Interviewer: The target is small ribosomal subunit protein bS6 from Planctomycetota: MTTTEIRNGKYEAMFLFPQAASADLTAAIDHIKECLSKGDATLCSLVKWDERRLAYDVKGNKRGVYFLTRFTADTRKVKEIERDCRLSEKMLRALIVRNDELTDEQMSNVEAAQRTADEVKLREDAPATSEE

The starting nanobody, numbered sequentially, is: QVQLQESGGGLVQAGGSLRVSCAASGRGSRLLITAWFRQAPGKEREFLAAMLWFDIPFYGDSVRGRFTISRDYAKNSVDLQLDGLRPEDTAVYYCAAKRSLSGARPASAYKYWGQGTQVTVSS

Co-folded model of the target and the binder:
């Protein structure tokens, strides 16, 4: 019996969906869980982070819905999750990063990390024309 | 090892403008949030703005409407345009960066710091 390798990593991920996903958040969340299952990930927390105007158009979308997640997974399987996210027809973007410095409490904490979106909405007049 | 270099500070009259730039260099690691803080003498560092992932701008309460954060891809920099400057904006302006997705406001969340650039606003 040999049990000497440590392979699990702690991850944060930001997932971006089209604004239309806000009409059925359960479907977007289920899709995230499906992608995570490709790497046998253990989901620790998931929260809708924000709905907001995008800095530039993404696949014809001007607004989107962001989800912040934290999960653990075998570090060797995370590329399968990333591949599934890249091939997704439902997501616009995904960003997955390893952060082993998070505590177990932080991994499970569902509170928003920052209160940013309402402040920025007041500045979302057309960026190219707001100065002129 | 990531290094941050601020530039663009200086002396300007009240009502004027400056652009401060934060260039990142060094090996390899993806910086996910780059932020600007300032610190006046005898005061704590104050969060001004951050460029979040996916180029999302995020602003602190005190500078909403006056300062604009942007990314300059040619210089690989995150810039802060300072408009409508007043004497109380006089401070050292610091660039900071981190590799994690959450915690954009607290200075303690940032691992990498530049040396700062002085902005002085005269009457």
């Amino acid at each position: 019996m040999t049990t000497t390798e440590i392979r699990n990593g702690k991850y944060e991920a930001m997932f971006l969906f089209p604004q239309a996903a806000s009409a059925d958040l359960t479907a977007a969340i289920d899709h995230i869980k499906e992608c995570l299952s490709k790497g046998d990930a253990t989901l620790c927390s998931l929260v809708k982070w924000d709905e907001r105007r995008l800095a530039y158009d993404v696949k014809g979308n001007k607004r989107g819905v962001y989800f912040l997640t934290r999960f653990t997974a075998d570090t060797r399987k995370v590329k399968e999750i990333e591949r599934d996210c890249r091939l997704s027809e439902k997501m616009l973007r995904a960003l997955i990063v390893r952060n082993d410095e998070l505590t177990d409490e932080q991994m499970s904490n569902v509170e928003a990390a920052q209160r940013t979106a309402d402040e920025v909405k007041l500045r979302e007049d057309a960026p190219a024309t707001s100065e002129e | 090892q990531v290094q941050l270099q601020e530039s663009g500070g200086g002396l300007v009259q009240a009502g004027g403008s400056l652009r401060v730039s934060c260039a990142a260099s060094g090996r390899g690691s993806r910086l996910l949030i780059t932020a600007w803080f300032r610190q006046a003498p005898g005061k704590e560092r104050e969060f001004l703005a951050a460029m979040l992932w996916f180029d999302i701008p995020f602003y602190g309460d005190s500078v909403r409407g006056r300062f604009t954060i942007s990314r300059d891809y040619a210089k690989n920099s995150v810039d802060l345009q300072l408009d409508g400057l007043r004497p109380e904006d006089t401070a050292v302006y610091y660039c900071a960066a981190k590799r994690s997705l959450s915690g954009a406001r607290p200075a303690s969340a940032y691992k990498y710091w530049g040396q700062g650039t002085q902005v002085t606003v005269s009457s």

Designer: Every structure and binding outcome here is predicted by computation, not measured.

Interviewer: Is L101R, in the binder's CDR3, tolerated without loss of affinity?

Designer: No, predicted affinity falls sharply. Leu101 packs against the target's Glu12, Ala13, Leu95 and Val97, and its backbone hydrogen-bonds to Glu12. With arginine, no reliable pose emerges. A long, charged side chain probably suits this largely hydrophobic patch poorly.

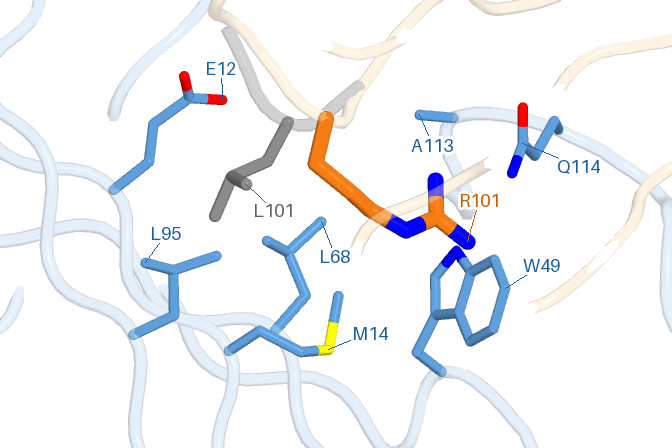
L101R overlaid on the earlier pose near Glu12, Met14 and Leu95, with the old side chain gray, the new orange and target residues blue. Here and below, any dashes link polar atoms that lie close in one sampled model; some don't hold up in repeat predictions, and the text doesn't count them.

Interviewer: What does D55P, in CDR2, do to binding?

Designer: It reduces predicted binding. Asp55 only grazes the target's Ala55 and Tyr56, yet the proline variant finds no convincing placement. Those faint contacts explain little, though proline may restrict the loop's shape.

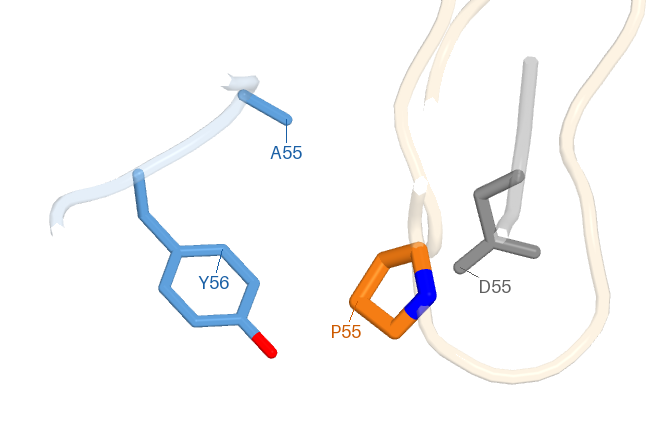
D55P beside the target's Ala55 and Tyr56.

Interviewer: Does L32Y with I56L outperform the starting design?

Designer: Yes, it is predicted to, and becomes the current lead. In CDR1, Tyr32 reaches the target's Leu95 as well as Val97, which leucine already touched. In CDR2, Leu56 keeps isoleucine's partners, the target's Trp49, Arg52 and Tyr66. The binder shifts, and its Pro57 loses a backbone hydrogen bond to Arg52. Broader hydrophobic coverage may help, but neither mutation can take sole credit.

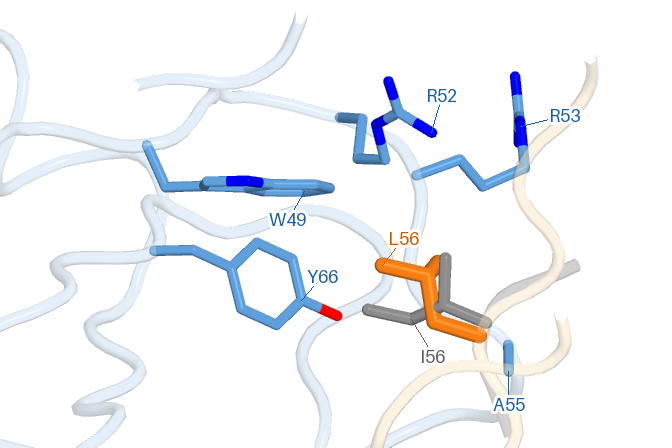
I56L among the target's Trp49, Arg52 and Tyr66.

Interviewer: Does affinity survive D55G with Y59F?

Designer: No, the modelled loss is large. Gly55 just brushes the target's Ala55, and binder position 59 makes no lasting contact with either ring. The pose moves, and the binder's Leu56 leaves the target's Trp49. Glycine might loosen CDR2, but the two effects are inseparable.

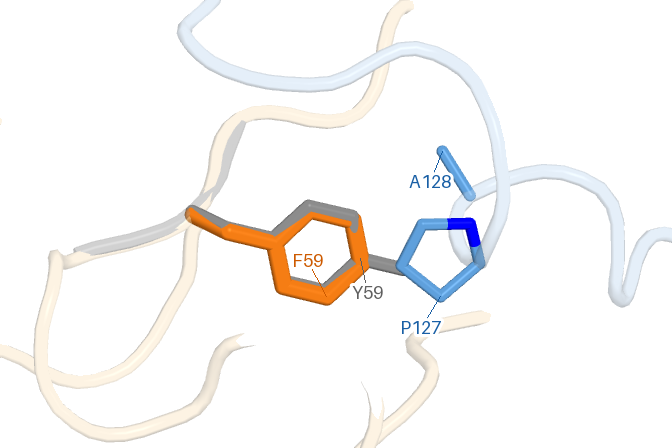
Y59F near the target's Pro127 and Ala128, with the old binder overlaid on the new pose.

Interviewer: Sum up the effect of F54D with R105D.

Designer: Greatly reduced binding is predicted. In CDR2, Phe54 lies against the target's Met14, Arg93 and Leu95, whereas aspartate offers only a salt bridge to Arg93. In CDR3, Asp105 gives up arginine's packing and hydrogen bond with the target's Gln114. As the binder shifts, its Ser100 replaces its Ser102 in bonding to the target's Glu12. The new charge pair seems poor compensation for the lost contacts.

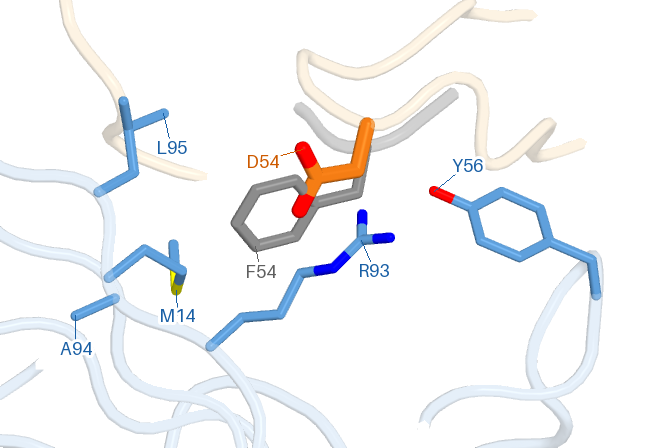
F54D beside the target's Met14, Arg93 and Leu95.

Interviewer: Does S100L beat the current lead?

Designer: No, it is predicted to fall far behind. Ser100 skims the target's Glu12 and Asn99, while leucine presses against the target's Asn99 and Leu102. The binder moves: its Tyr32 leaves Leu95 and Val97, and its Trp53 trades Trp49 for Glu12, Ala13 and Val97. The added bulk apparently displaces better packing elsewhere.

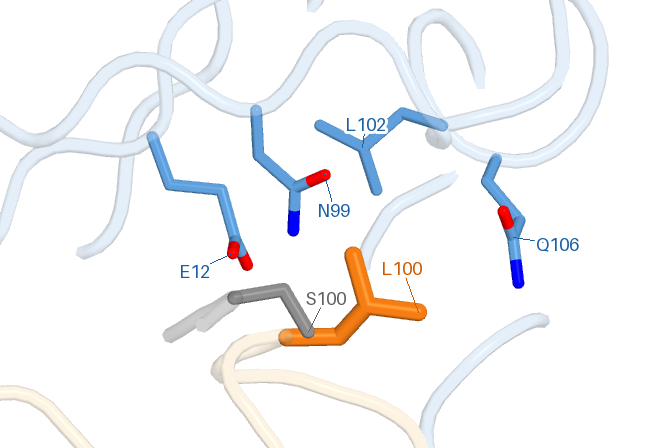
S100L near the target's Glu12, Asn99 and Leu102.

Interviewer: Is F54Y with L56I tolerated?

Designer: No, computed affinity drops. Tyr54 keeps the target's Met14 and Arg93 but loses Leu95 in a shifted pose, while Ile56 retains leucine's partners. The hydroxyl may sit badly on that hydrophobic surface, or isoleucine's branching may alter the fit.

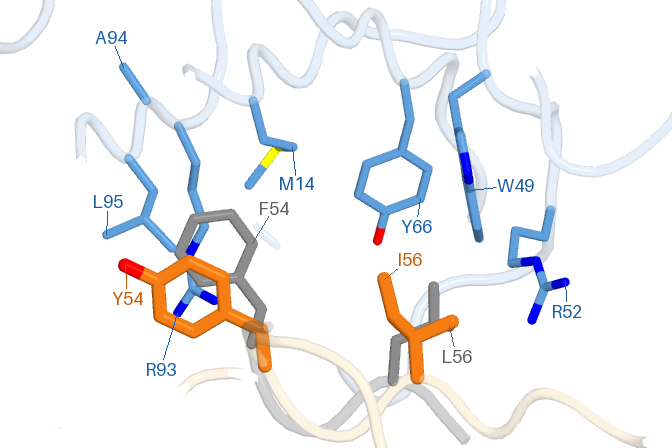
F54Y and L56I with the target's Met14, Trp49, Tyr66 and Leu95.

Interviewer: What follows from D55F with S100T?

Designer: Weaker predicted binding. Phe55 gains packing on the target's Met14, Leu16 and Arg93, plus a backbone hydrogen bond with Ala55. Thr100 stays as peripheral as serine. The binder repositions, and its Met51 meets Ala55, but its Trp53 loses Trp49 and Tyr66, and its Phe54 loses Arg93. The new ring may compete with its established neighbours.

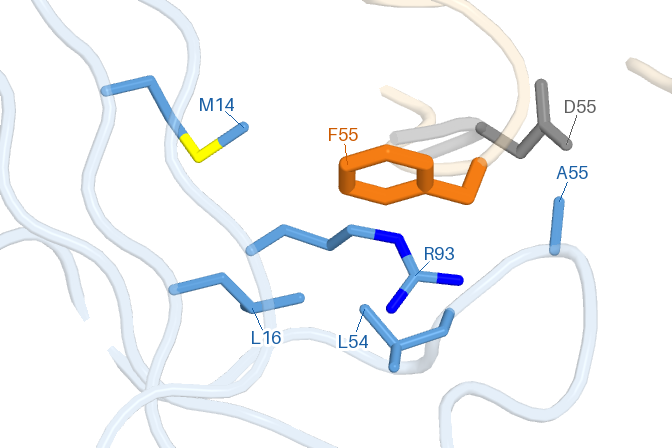
D55F near the target's Met14, Leu16 and Arg93, with the old binder overlaid on the new pose.

Interviewer: Does W53I bind better than the current lead?

Designer: No, far worse in the prediction. Trp53 in CDR2 spans the target's Met14, Trp49, Tyr66, Leu68 and Leu95, and isoleucine holds only Met14 and Leu95. In the shifted pose, the binder's Pro57 regains its bond to Arg52 and its Phe58 meets Ala113, without rescuing it. Hydrophobicity alone seems insufficient without tryptophan's broad ring.

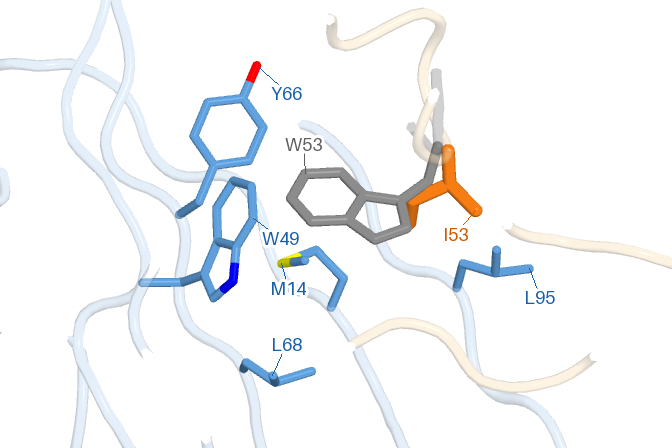
W53I among the target's Met14, Trp49, Tyr66, Leu68 and Leu95.

Interviewer: Can the binder take Y32I without losing affinity?

Designer: No, predicted affinity declines. Isoleucine still touches the target's Leu95 and Val97, but the pose changes. The binder's Trp53 swaps Trp49 and Tyr66 for Arg93 and Ala94, and its Phe54 swaps Leu95 for Leu16. Tyrosine's size may help keep CDR2 in register.

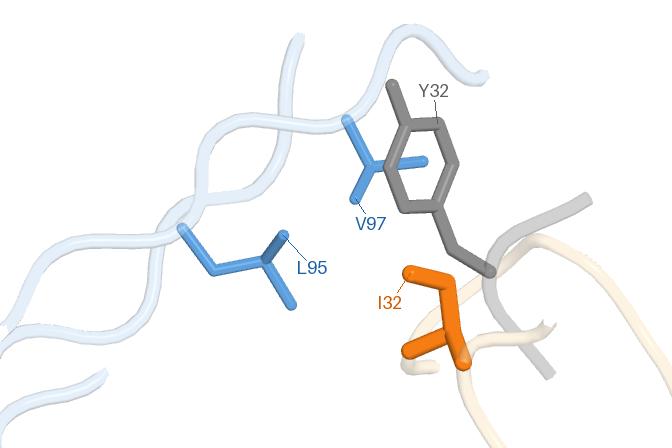
Y32I against the target's Leu95 and Val97.

Interviewer: How do F58L and R99L together affect binding?

Designer: Predicted binding is essentially unaltered, so the current lead stays. Leu58 gives up phenylalanine's packing on the target's Trp49 and merely grazes Gln114. Binder position 99 brushes Val97 either way, and the binder's Phe54 picks up Ala94. Neither original side chain looks essential, unless the effects cancel.

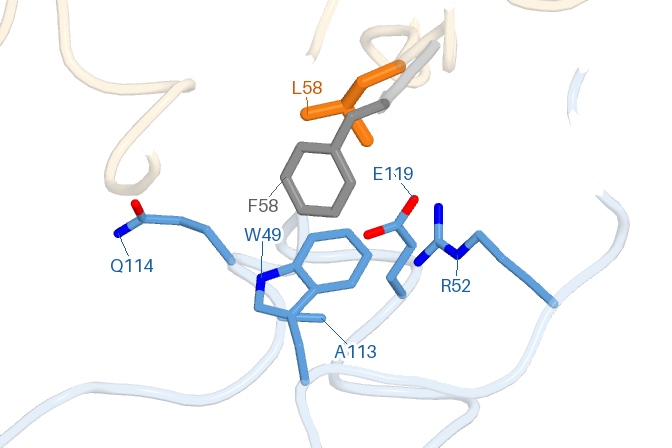
F58L near the target's Trp49 and Gln114.

Interviewer: Does L56I with S100T outperform the current lead?

Designer: No, it is expected to underperform. The pose shifts, with Ile56 keeping the target's Tyr66 but losing Trp49 and Arg52, while Thr100 settles against the target's Asn99. Both mutations have appeared in other weaker pairs, so either could be responsible.

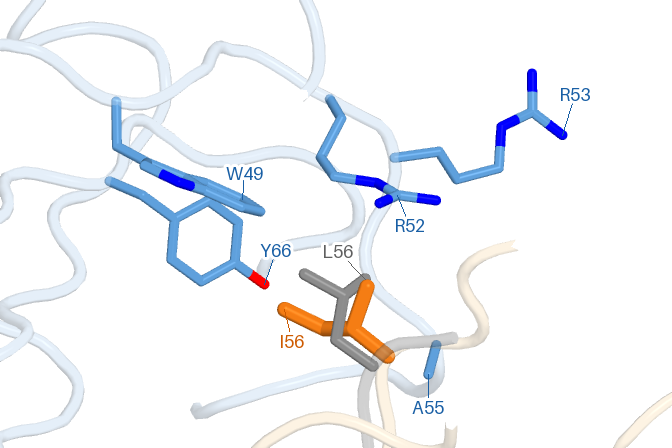
L56I near the target's Trp49, Arg52 and Tyr66.

Interviewer: Is affinity preserved with P57R and L101K?

Designer: No, predicted affinity drops steeply, and no dependable pose forms. Pro57 only skims the target's Arg52, whereas Leu101 is well embedded around Leu95 and Val97. The result echoes L101R and suggests that positive charge is unwelcome there, although P57R may contribute.

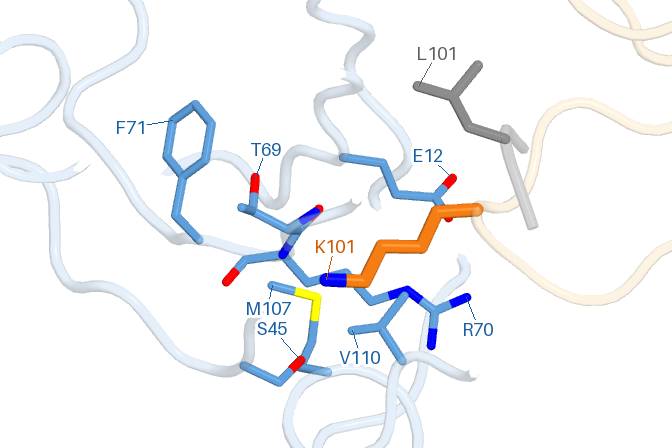
L101K overlaid on the earlier pose, with the target's Glu12, Thr69 and Arg70.

Interviewer: What is the consequence of G103P?

Designer: Enhanced predicted binding, making this the current lead. Gly103 has no stable contact, and proline only lightly touches the target's Arg70 and Glu111. Next door, however, the binder's Ser102 gains a backbone hydrogen bond to Arg70. Proline plausibly steadies CDR3 in a useful shape.

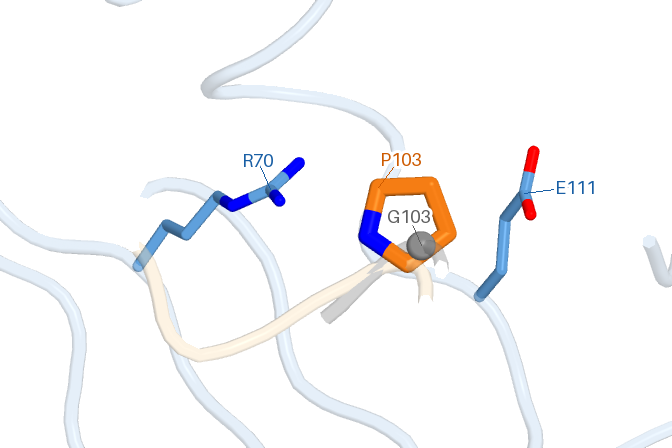
G103P beside the target's Arg70 and Glu111.

Interviewer: Does F58L with L101S improve on that?

Designer: No, its modelled binding is much weaker. Leu58 loses the target's Trp49 and Ala113. Ser101 keeps the backbone bond to Glu12, adds another hydrogen bond there and touches Trp49, but abandons Ala13, Leu95 and Val97. The binder slides, pulling its Tyr32 off Leu95 and Val97 and its Trp53 off Trp49. Since F58L was tolerated in an earlier pair, losing Leu101 is the likelier cause.

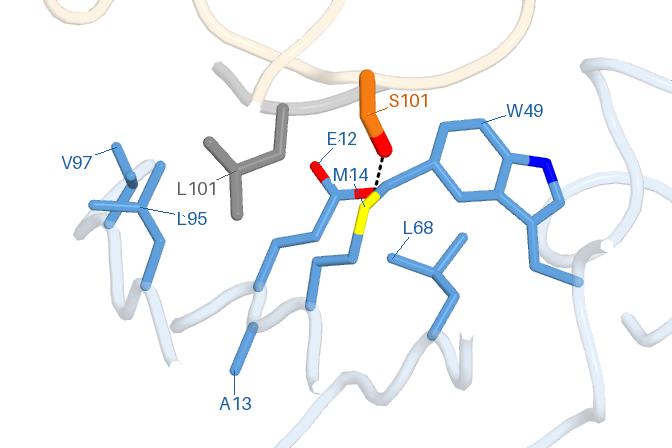
L101S among the target's Glu12, Trp49, Leu95 and Val97.

Interviewer: Is F54W with R105P tolerated without loss of affinity?

Designer: Yes, predicted affinity even improves, and both join the current lead. Trp54 keeps the target's Met14, Arg93 and Leu95 and adds Leu16, Tyr66 and Ala94. Pro105 relinquishes Gln114. The binder's Ser100 now hydrogen-bonds to Glu12 and its Pro103 packs against Trp49, while its Ser102 loses its bonds to Arg70 and its Trp53 loses Leu68. The larger ring may fill the surface better, and proline may stiffen CDR3, but their shares are unknown.

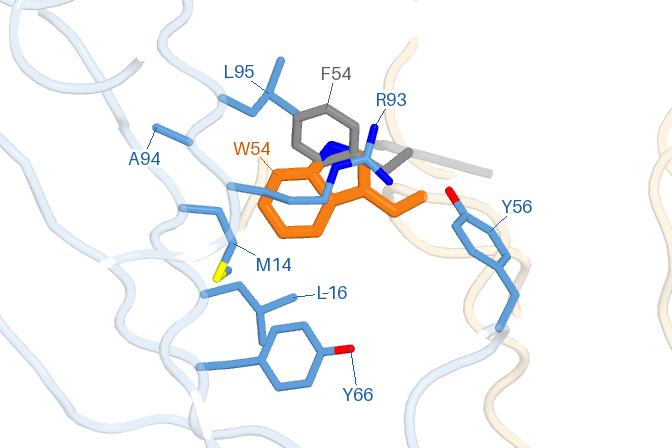
F54W with the target's Met14, Leu16, Tyr66, Arg93, Ala94 and Leu95.

Interviewer: And how does S100R affect binding?

Designer: Predicted binding is greatly reduced. Arginine forfeits serine's hydrogen bond to the target's Glu12 and lies against the target's Leu102, forming no salt bridge in return. Together with S100L, this suggests the position needs a small side chain.

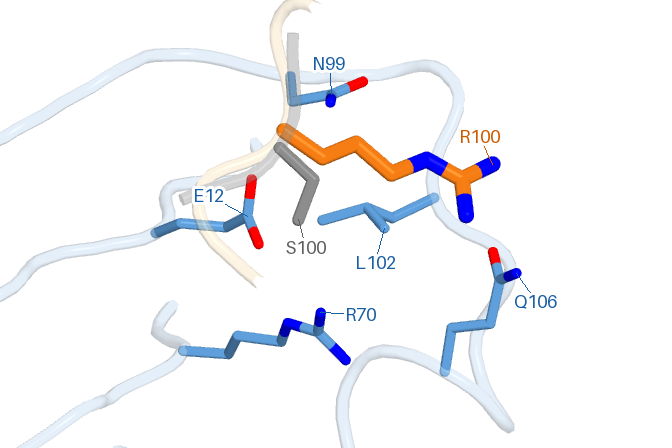
S100R near the target's Glu12, Asn99 and Leu102.

Interviewer: Which design comes out best overall?

Designer: The one carrying L32Y, F54W, I56L, G103P and R105P, which has a confidently modelled interface and is predicted to bind far better than the start.

Its sequence is: QVQLQESGGGLVQAGGSLRVSCAASGRGSRLYITAWFRQAPGKEREFLAAMLWWDLPFYGDSVRGRFTISRDYAKNSVDLQLDGLRPEDTAVYYCAAKRSLSPAPPASAYKYWGQGTQVTVSS

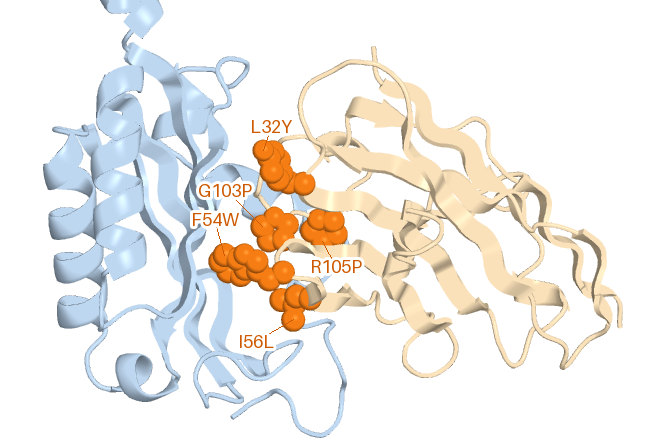
The final complex, with the target pale blue, the binder pale orange and side chains that differ from the start as orange spheres.

Interviewer: What does this target want from a binder?

Designer: The predictions favor broad hydrophobic coverage of its strands, especially Met14, Trp49, Tyr66, Leu95 and Val97. On the binder, that means large aromatics in Tyr32, Trp53 and Trp54, with Leu101 on the patch around Leu95 and Val97, and Leu52 and Leu56 against Trp49. They also favor a small Ser100 that can hydrogen-bond to the target's Glu12, and proline at binder position 103. The binder's Lys111 adds a salt bridge to the target's Glu101, though its value is untested.

They disfavor charged or small polar replacements for the binder's Leu101, bulk at position 100, and shrinking the rings at 32 or 53. Asp55 is best left alone, as every variant changing it fares worse. Above all, be wary of new contacts that pull the binder's aromatic side chains off their established partners.